# Mutations in a minibinder for 2-amino-thiazoline-4-carboxylic acid hydrolase

The target is 2-amino-thiazoline-4-carboxylic acid hydrolase from Bacteroidota.

Target sequence: MKKETNTQKISHLKRREIQAPIVSAIINGFIKELGKERTLEILSKIIEKDAIDSGRLLADKFKGNSISELSKLIREVWCDEGAMIIDVLKETENEFHFNVTKCCYVEVYKKLNVSELGKCLSCDRDFSFNDGFNPEIKLERSQTIMEGADHCDFRYFKK

Starting binder sequence: QGRDGTREGKEKFIEMIIEYILRMGFGPFDDDQDGEEIIEIMEEMLEMFEEFMRRMRERRRDDD

Co-folded model of the target and the binder:
Amino acid sequence: MKKETNTQKISHLKRREIQAPIVSAIINGFIKELGKERTLEILSKIIEKDAIDSGRLLADKFKGNSISELSKLIREVWCDEGAMIIDVLKETENEFHFNVTKCCYVEVYKKLNVSELGKCLSCDRDFSFNDGFNPEIKLERSQTIMEGADHCDFRYFKK
Amino acid sequence: QGRDGTREGKEKFIEMIIEYILRMGFGPFDDDQDGEEIIEIMEEMLEMFEEFMRRMRERRRDDD
């Protein structure tokens, strides 16, 4: 058995599990100061900028910004440790369509009873992420598990 | 004439704090950071927020 002095890498899901309680508490505090509508507007603008920057950095990390690199990123980062289970419907050079049938990120925010914040902090980022990753890739998605649907319907198209 | 300056000033300050919090530890991009480092960052963010709220309460009292 290995002695416990090691630093352990953590998955994207575990990172969100650590972050969400504290970030949610802080945002709820700002809601008390400004009201919900205005706070979420401010948060959404900042999330948009952060998502674009992250898309750009991940395209650099994956050494490309094609549908192929995007599908690899989604499988290796977003689905890591089974955090999302996806059902792939189509995957070509120009299209990557899948349904998310289980999403553990949803459980993180539902346990905290802040699913609306979860949508803003997580689901809504996905559109702006593409603007940074590759602005020629468009995401269409009409429903999410966070909002109560039975699946998220991701449809990526390269212009 | 700047009647909305207090609310607008508060909103800009909160925007700066939210932006700082997101840059310090919350983002869409995973990295290989140590879980203990993330916890320390989150605790620092909570301390900063609690100090911000305390100062906001003091400002309201001073405006009485």
């Amino acid at each position: 058995m290995k002695k416990e002095t090691n630093t352990q890498k953590i998955s994207h899901l575990k990172r969100r599990e650590i972050q969400a309680p504290i970030v949610s508490a802080i945002i709820n505090g700002f809601i008390k100061e400004l009201g919900k509508e205005r706070t979420l507007e401010i948060l959404s603008k900042i999330i948009e900028k952060d998502a674009i920057d992250s898309g750009r950095l991940l395209a650099d990390k994956f050494k490309g910004n094609s549908i192929s690199e995007l599908s690899k990123l989604i499988r290796e980062v977003w689905c890591d440790e089974g955090a999302m289970i996806i059902d792939v419907l189509k995957e070509t050079e120009n299209e990557f369509h899948f349904n998310v049938t289980k999403c553990c990120y949803v459980e993180v925010y539902k346990k905290l009873n802040v699913s609306e914040l979860g949508k803003c902090l997580s689901c809504d980022r996905d559109f702006s992420f593409n603007d940074g990753f590759n602005p020629e890739i468009k995401l269409e998605r009409s429903q999410t598990i966070m909002e109560g649907a039975d699946h998220c319907d991701f449809r990526y198209f390269k212009k | 004439q700047g009647r909305d300056g207090t609310r607008e000033g508060k909103e800009k300050f909160i925007e700066m704090i939210i932006e700082y919090i997101l840059r310090m530890g919350f983002g869409p991009f995973d990295d290989d950071q140590d879980g203990e480092e993330i916890i320390e960052i989150m605790e620092e963010m909570l301390e900063m927020f609690e100090e911000f709220m305390r100062r906001m309460r003091e400002r309201r009292r001073d405006d009485d």

All structures and binding effects described here are computed, and none is measured in the laboratory.

## The binder's first helix

Trial 1 makes E15D in helix 1 of the starting binder, which has no reliable modelled position on the target and thus no assignable contacts. The predicted result is no net effect on binding. The shorter acid leaves the pose unresolved, and the starting binder remains the parent sequence, the best design so far, on which each trial builds.

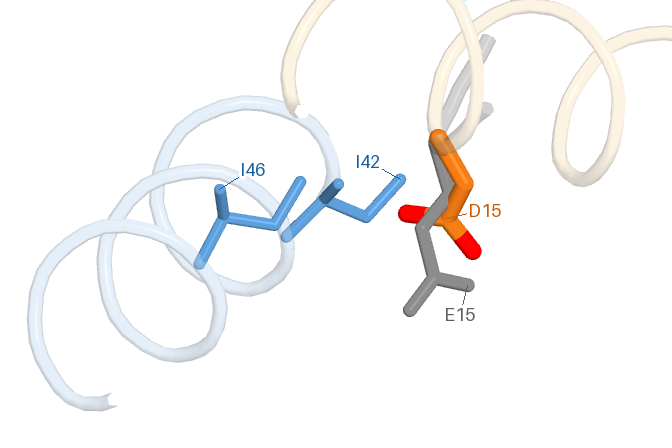
E15D is shown with the old side chain in gray, the new one in orange, and target I42 and I46 in blue. These views use one predicted model apiece and draw its polar contacts as dashes; the text goes by what most predictions agree on, which may be fewer bonds.

Trial 2 introduces I14T at a neighbouring position, also without established partners. The variant is expected to bind about as well as the parent sequence. T14 does rest against target L34, but the contact brings no evident advantage, and the mutation is not kept.

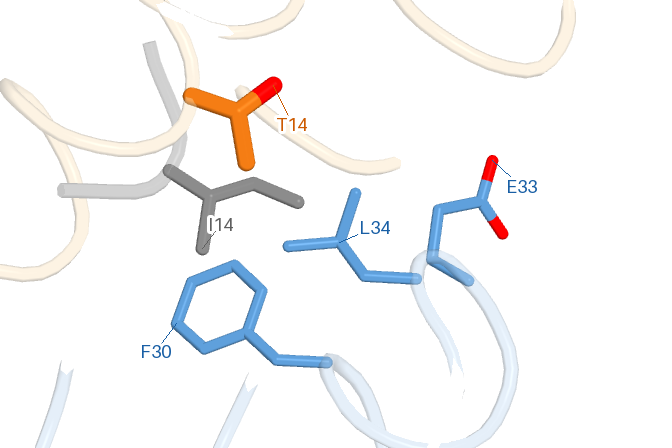
I14T is shown with target F30, E33 and L34.

Trial 3 replaces two helix 1 hydrophobic residues whose contacts are undefined. Bearing I18T/L22M, the binder is predicted to bind less strongly. Its placement stays uncertain, although the loss of nonpolar surface at binder position 18 may contribute.

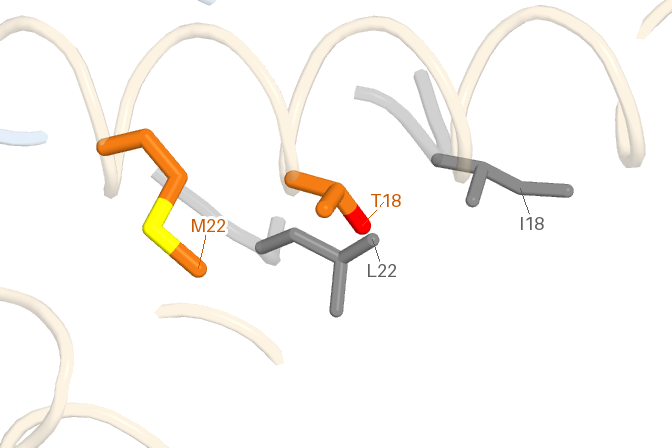
I18T/L22M is shown with the old binder laid onto the new pose and no target residue near enough to draw.

Trial 4, E11L, exchanges an acid with no known partner for a hydrophobic residue. As modelled, the mutant should bind much as the parent sequence does. The added nonpolar surface yields no dependable pose.

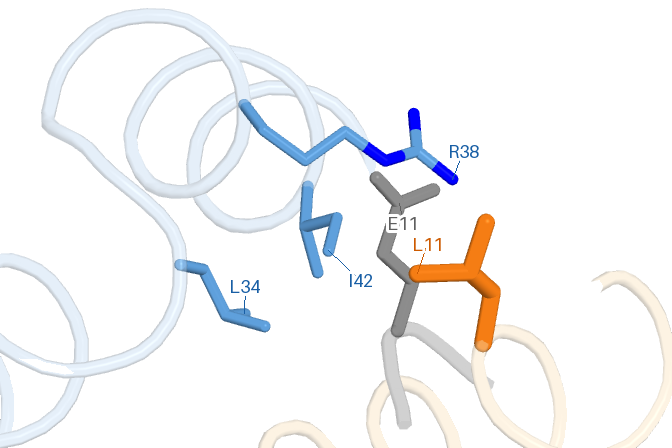
E11L is shown with target L34, R38 and I42.

## Positions across both helices and the loop

Trial 5 changes the binder by E11Q/M42I, one mutation in each helix, neither at a defined contact. The predicted consequence is impaired binding. No pose explains this, though isoleucine, branched close to the backbone, may suit helix 2 less well than methionine.

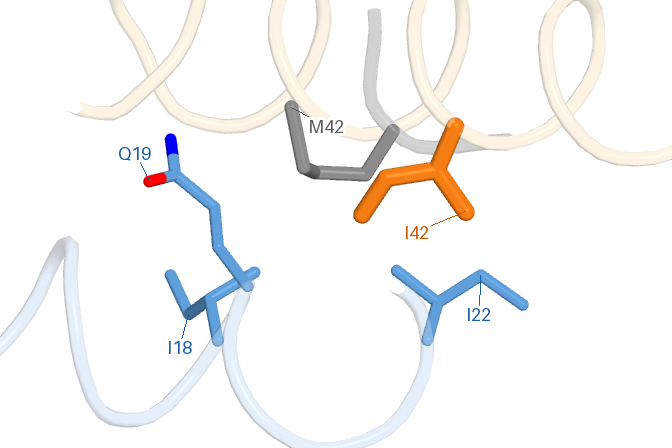
M42I is shown with target I18, Q19 and I22.

Trial 6 trims the same unplaced glutamate with E11A. This variant is expected to bind about as avidly as the parent sequence. Its pose is again unresolved, and together with E11L it suggests that the charge at position 11 matters little in this background.

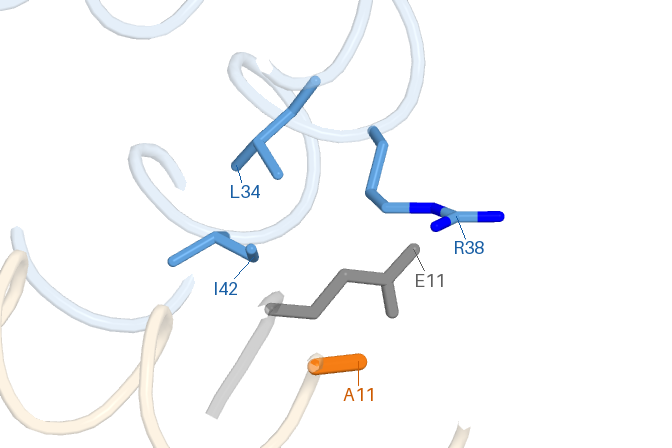
E11A is shown with target L34, R38 and I42.

Trial 7 removes one carbon from binder I14, still without assigned contacts. With I14V, the binder has essentially unchanged predicted binding strength. No interface emerges, and valine, like threonine, appears to be tolerated.

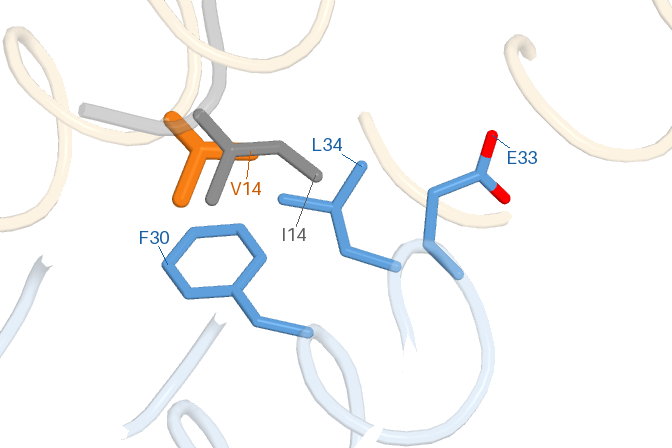
I14V is shown with target F30, E33 and L34.

Trial 8 combines F26S, at the end of helix 1, with M45L in helix 2, both at sites with undetermined partners. The mutant is predicted to bind less avidly than the parent sequence. Its position remains unclear, so loss of the aromatic ring is only a possible cause.

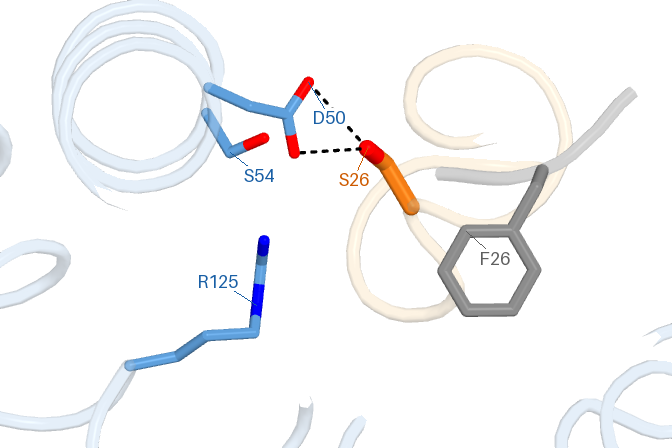
F26S is shown with target D50, S54 and R125, with the old binder laid onto the new pose.

Trial 9 makes D34N/F49L, in the loop and helix 2 respectively, where contacts are likewise unknown. The computed effect is weaker binding. There is no trustworthy pose to interpret, and either the lost charge or the lost ring could be responsible.

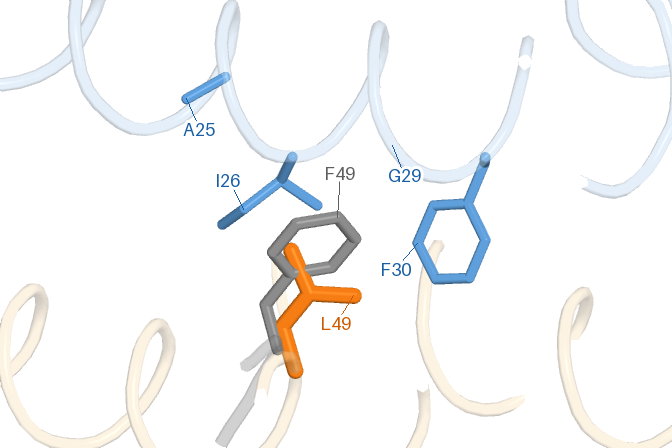
F49L is shown with target A25, I26, G29 and F30.

Trial 10, G25A/D32E, enlarges one unplaced residue in helix 1 and another in the loop. The variant is expected to bind about as well as the parent sequence. These modest changes leave its placement unsettled.

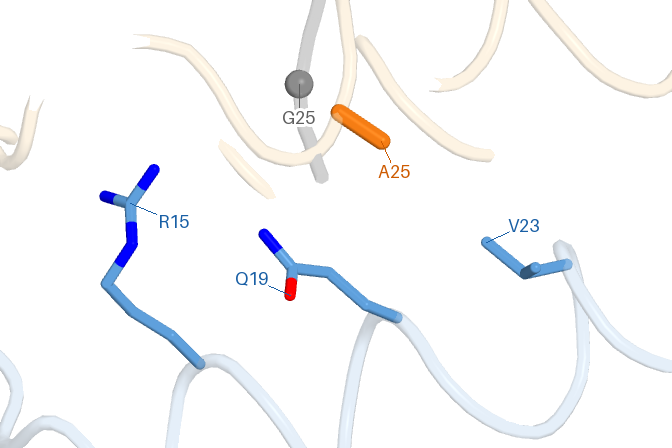
G25A is shown with target R15, Q19 and V23.

Trial 11 removes a phenylalanine from each helix, neither with defined partners. Carrying F26V/F49R, the binder is expected to bind less strongly. No contacts can be assigned, but the result fits trials 8 and 9 in suggesting that these rings are useful.

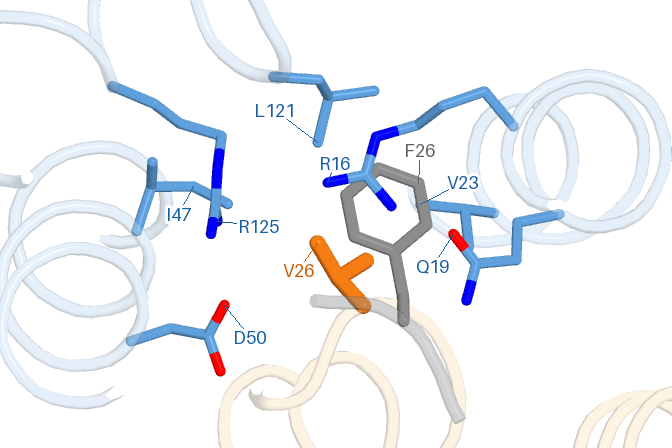
F26V is shown with target R16, Q19, V23, I47, D50, L121 and R125.

## The loop and its flanking helices

Trial 12 applies P28V/D30S to two loop residues without established contacts, still in the starting binder. As modelled, the mutant should bind far more avidly than the parent sequence, and it becomes the new parent. V28 lies against target D50 and S54 and makes a backbone hydrogen bond to D50. S30 hydrogen bonds to target Q19 and makes a backbone hydrogen bond to target R15. Valine supplies the backbone NH that proline lacks, while serine offers a small, uncharged hydroxyl. Both could help seat the loop, and their contributions cannot be separated.

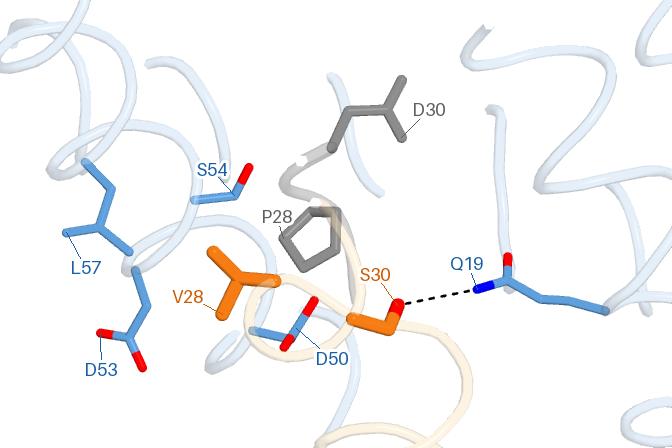
P28V/D30S is shown with target Q19, D50, D53, S54 and L57, with the old binder laid onto the new pose.

Trial 13 changes the binder by S30H/M56Y. S30 bonds to target R15 and Q19, whereas M56 in helix 2 only grazes target E33. A large impairment of binding is predicted. Y56 rests against E33, binder Q33 gains a hydrogen bond to R15, and binder I38 reaches target I10. However, H30 loses both serine bonds and merely brushes R15. Binder K10 also loses its salt bridge to target E33, E11 its contact with target L34, and V28 its bond to target D50. Histidine may be too bulky for the loop, although tyrosine could also shift the binder.

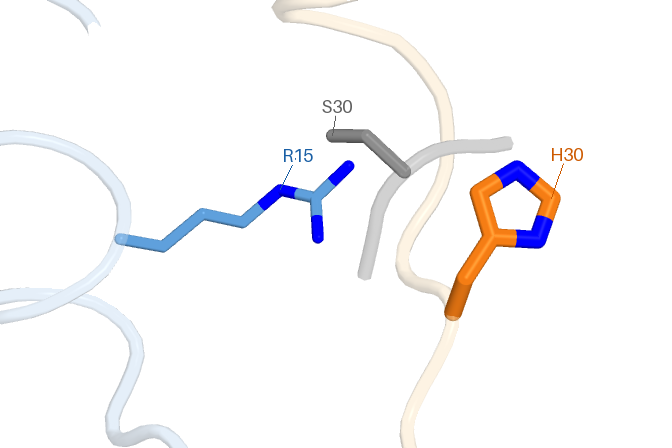
S30H is shown with target R15, with the old binder laid onto the new pose.

Trial 14 makes I21V/G35E. I21 in helix 1 contacts target I26, and G35 in helix 2 scarcely reaches target I10 and I18. The variant is predicted to bind more avidly than the parent sequence, and both mutations are carried forward. V21 retains its contact, while E35 now lies against target I10 and I18. Glutamate may help through its nonpolar stem and its greater helix preference, but its effect is not isolated from that of I21V.

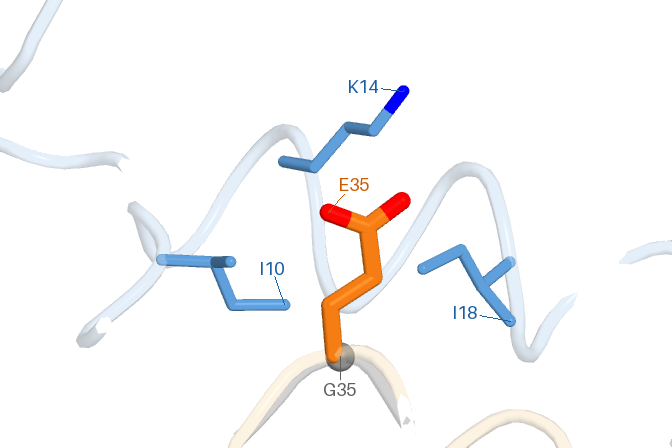
G35E is shown with target I10, K14 and I18.

Trial 15 replaces binder loop residue Q33, which makes a backbone hydrogen bond to target R15. Bearing Q33L, the binder is predicted to bind more strongly, and it becomes the parent sequence. L33 keeps the same bond, and binder M42 gains a contact with target V23. The local contacts do not explain the improvement, which may reflect a small adjustment of helix 2.

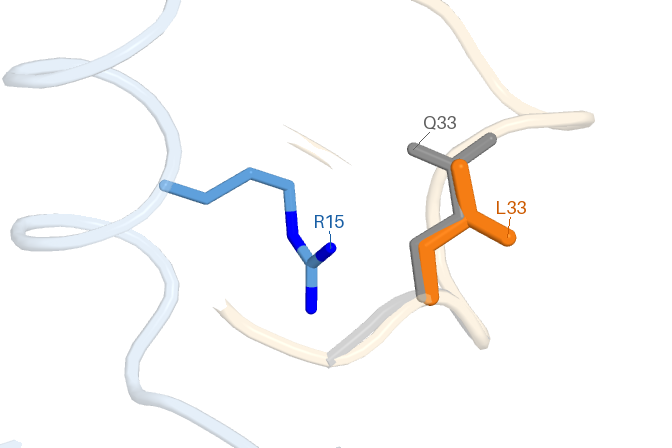
Q33L is shown with target R15.

## The helical faces and the turn into the loop

Trial 16 introduces L22F/F52T. L22 in helix 1 sits against target L43, I46 and I47, and F52 in helix 2 against target F30. As modelled, the mutant should bind far less avidly than the parent sequence. F22 keeps the leucine's partners and adds target D50 and L121, but T52 has no consistent contact. Binder E11 no longer rests against target L34 and R38, and binder I18 leaves target I27. The larger ring may displace helix 1, threonine may leave F30 poorly covered, or both.

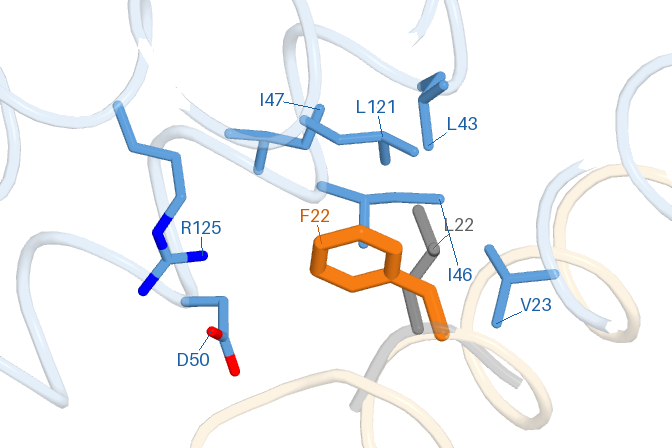
L22F is shown with target V23, L43, I46, I47, D50, L121 and R125.

Trial 17 alters the binder by F26S/M42L. F26 nestles among target R16, Q19, V23, I47 and L121, with a backbone hydrogen bond to R16, while M42 meets target Q19, I22 and V23. Severe impairment of binding is predicted. The variant can no longer be placed reliably. Serine probably cannot fill the space left by the ring, though M42L may add to the loss.

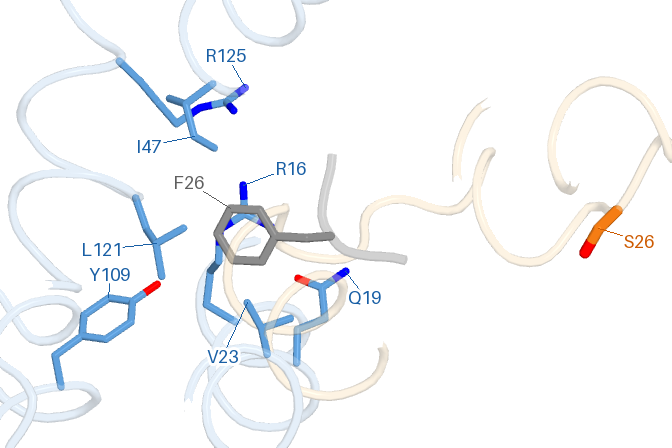
F26S is shown with target R16, Q19, V23, I47, Y109, L121 and R125, with the variant laid onto the earlier pose.

Trial 18 makes I14M/G25S in helix 1, where I14 contacts target F30, E33 and L34, and G25 makes a backbone hydrogen bond to target Q19. The variant is expected to bind much less avidly than the parent sequence. M14 now meets target F30, T39 and L43, and the backbone bond of S25 goes to target R15. Binder E11 and E15 gain contacts with target I42 and I46, respectively, and D31 pairs with target K61. Meanwhile, binder I18, L22 and R23 lose target I42, L43 and I46, respectively. This exchange suggests that one or both mutations slide the helix into a poorer fit.

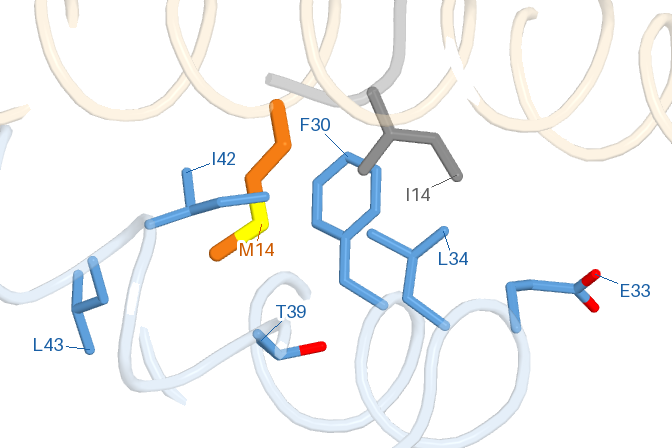
I14M is shown with target F30, E33, L34, T39, I42 and L43.

Trial 19, F26S/D31P, removes the same enclosed ring and replaces a loop aspartate that makes a backbone hydrogen bond to target R15. With these substitutions, the binder is predicted to bind far less strongly. P31 keeps that bond and adds one between its backbone and that of target K9, but S26 only brushes R15. Binder E11 trades its packing against target L34 and R38 for I42, E15 reaches target I46, and binder I18 loses target I27. Binder R7 also approaches the like-charged target R38. Loss of the ring plausibly lets the binder shift, although proline may also distort the loop.

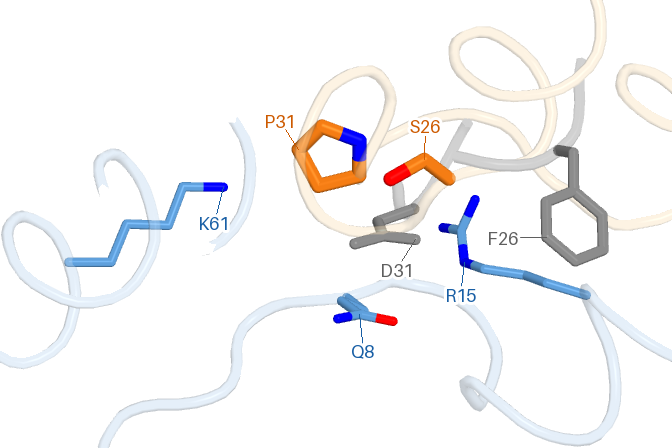
F26S/D31P is shown with target Q8, R15 and K61, with the old binder laid onto the new pose.

## The whole interface

The best design is that of trial 15, carrying I21V/P28V/D30S/Q33L/G35E. Its interface is confidently modelled, and it is predicted to bind far better than the starting binder.

Final binder sequence: QGRDGTREGKEKFIEMIIEYVLRMGFGVFSDDLDEEEIIEIMEEMLEMFEEFMRRMRERRRDDD

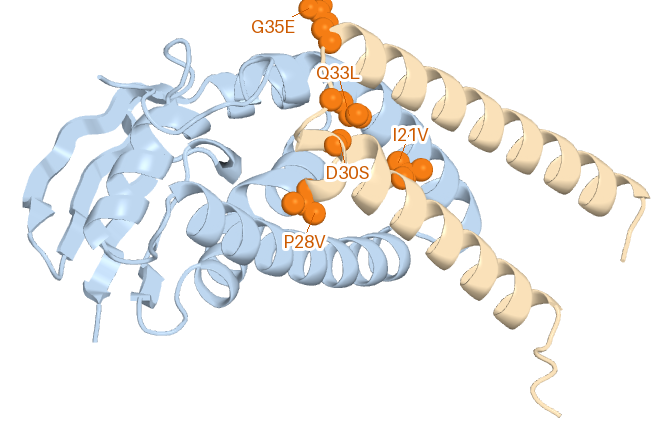
The final complex shows the target in pale blue, the binder in pale orange, and side chains that differ from the start as orange spheres.

The predictions favor two largely hydrophobic helical faces. On helix 1, aliphatic residues at binder positions 14, 17, 18, 21 and 22 cover the target surface around I26, F30, I42 and I46, and aromatic F26 sits beside target V23, I47 and L121. On helix 2, binder E35, I38 and I39 meet target I18, M42 and L46 meet target I22, and F49 and F52 meet target F30. Salt bridges border these faces: binder K10 and R60 with target E33, E11 with target R38, E19 with target K49, and R23 with target D50 and D53. Their individual value is untested in this pose.

In the loop, the predictions favor valine at 28 together with a small hydroxyl at 30, and leucine at 33, in a conformation that hydrogen bonds to target R15, Q19 and D50. They disfavor variants that remove the rings at binder positions 26, 49 or 52, enlarge 22, 25 or 30, or replace M42, although each such change is tested only alongside another. New contacts do not appear to compensate when established packing is lost.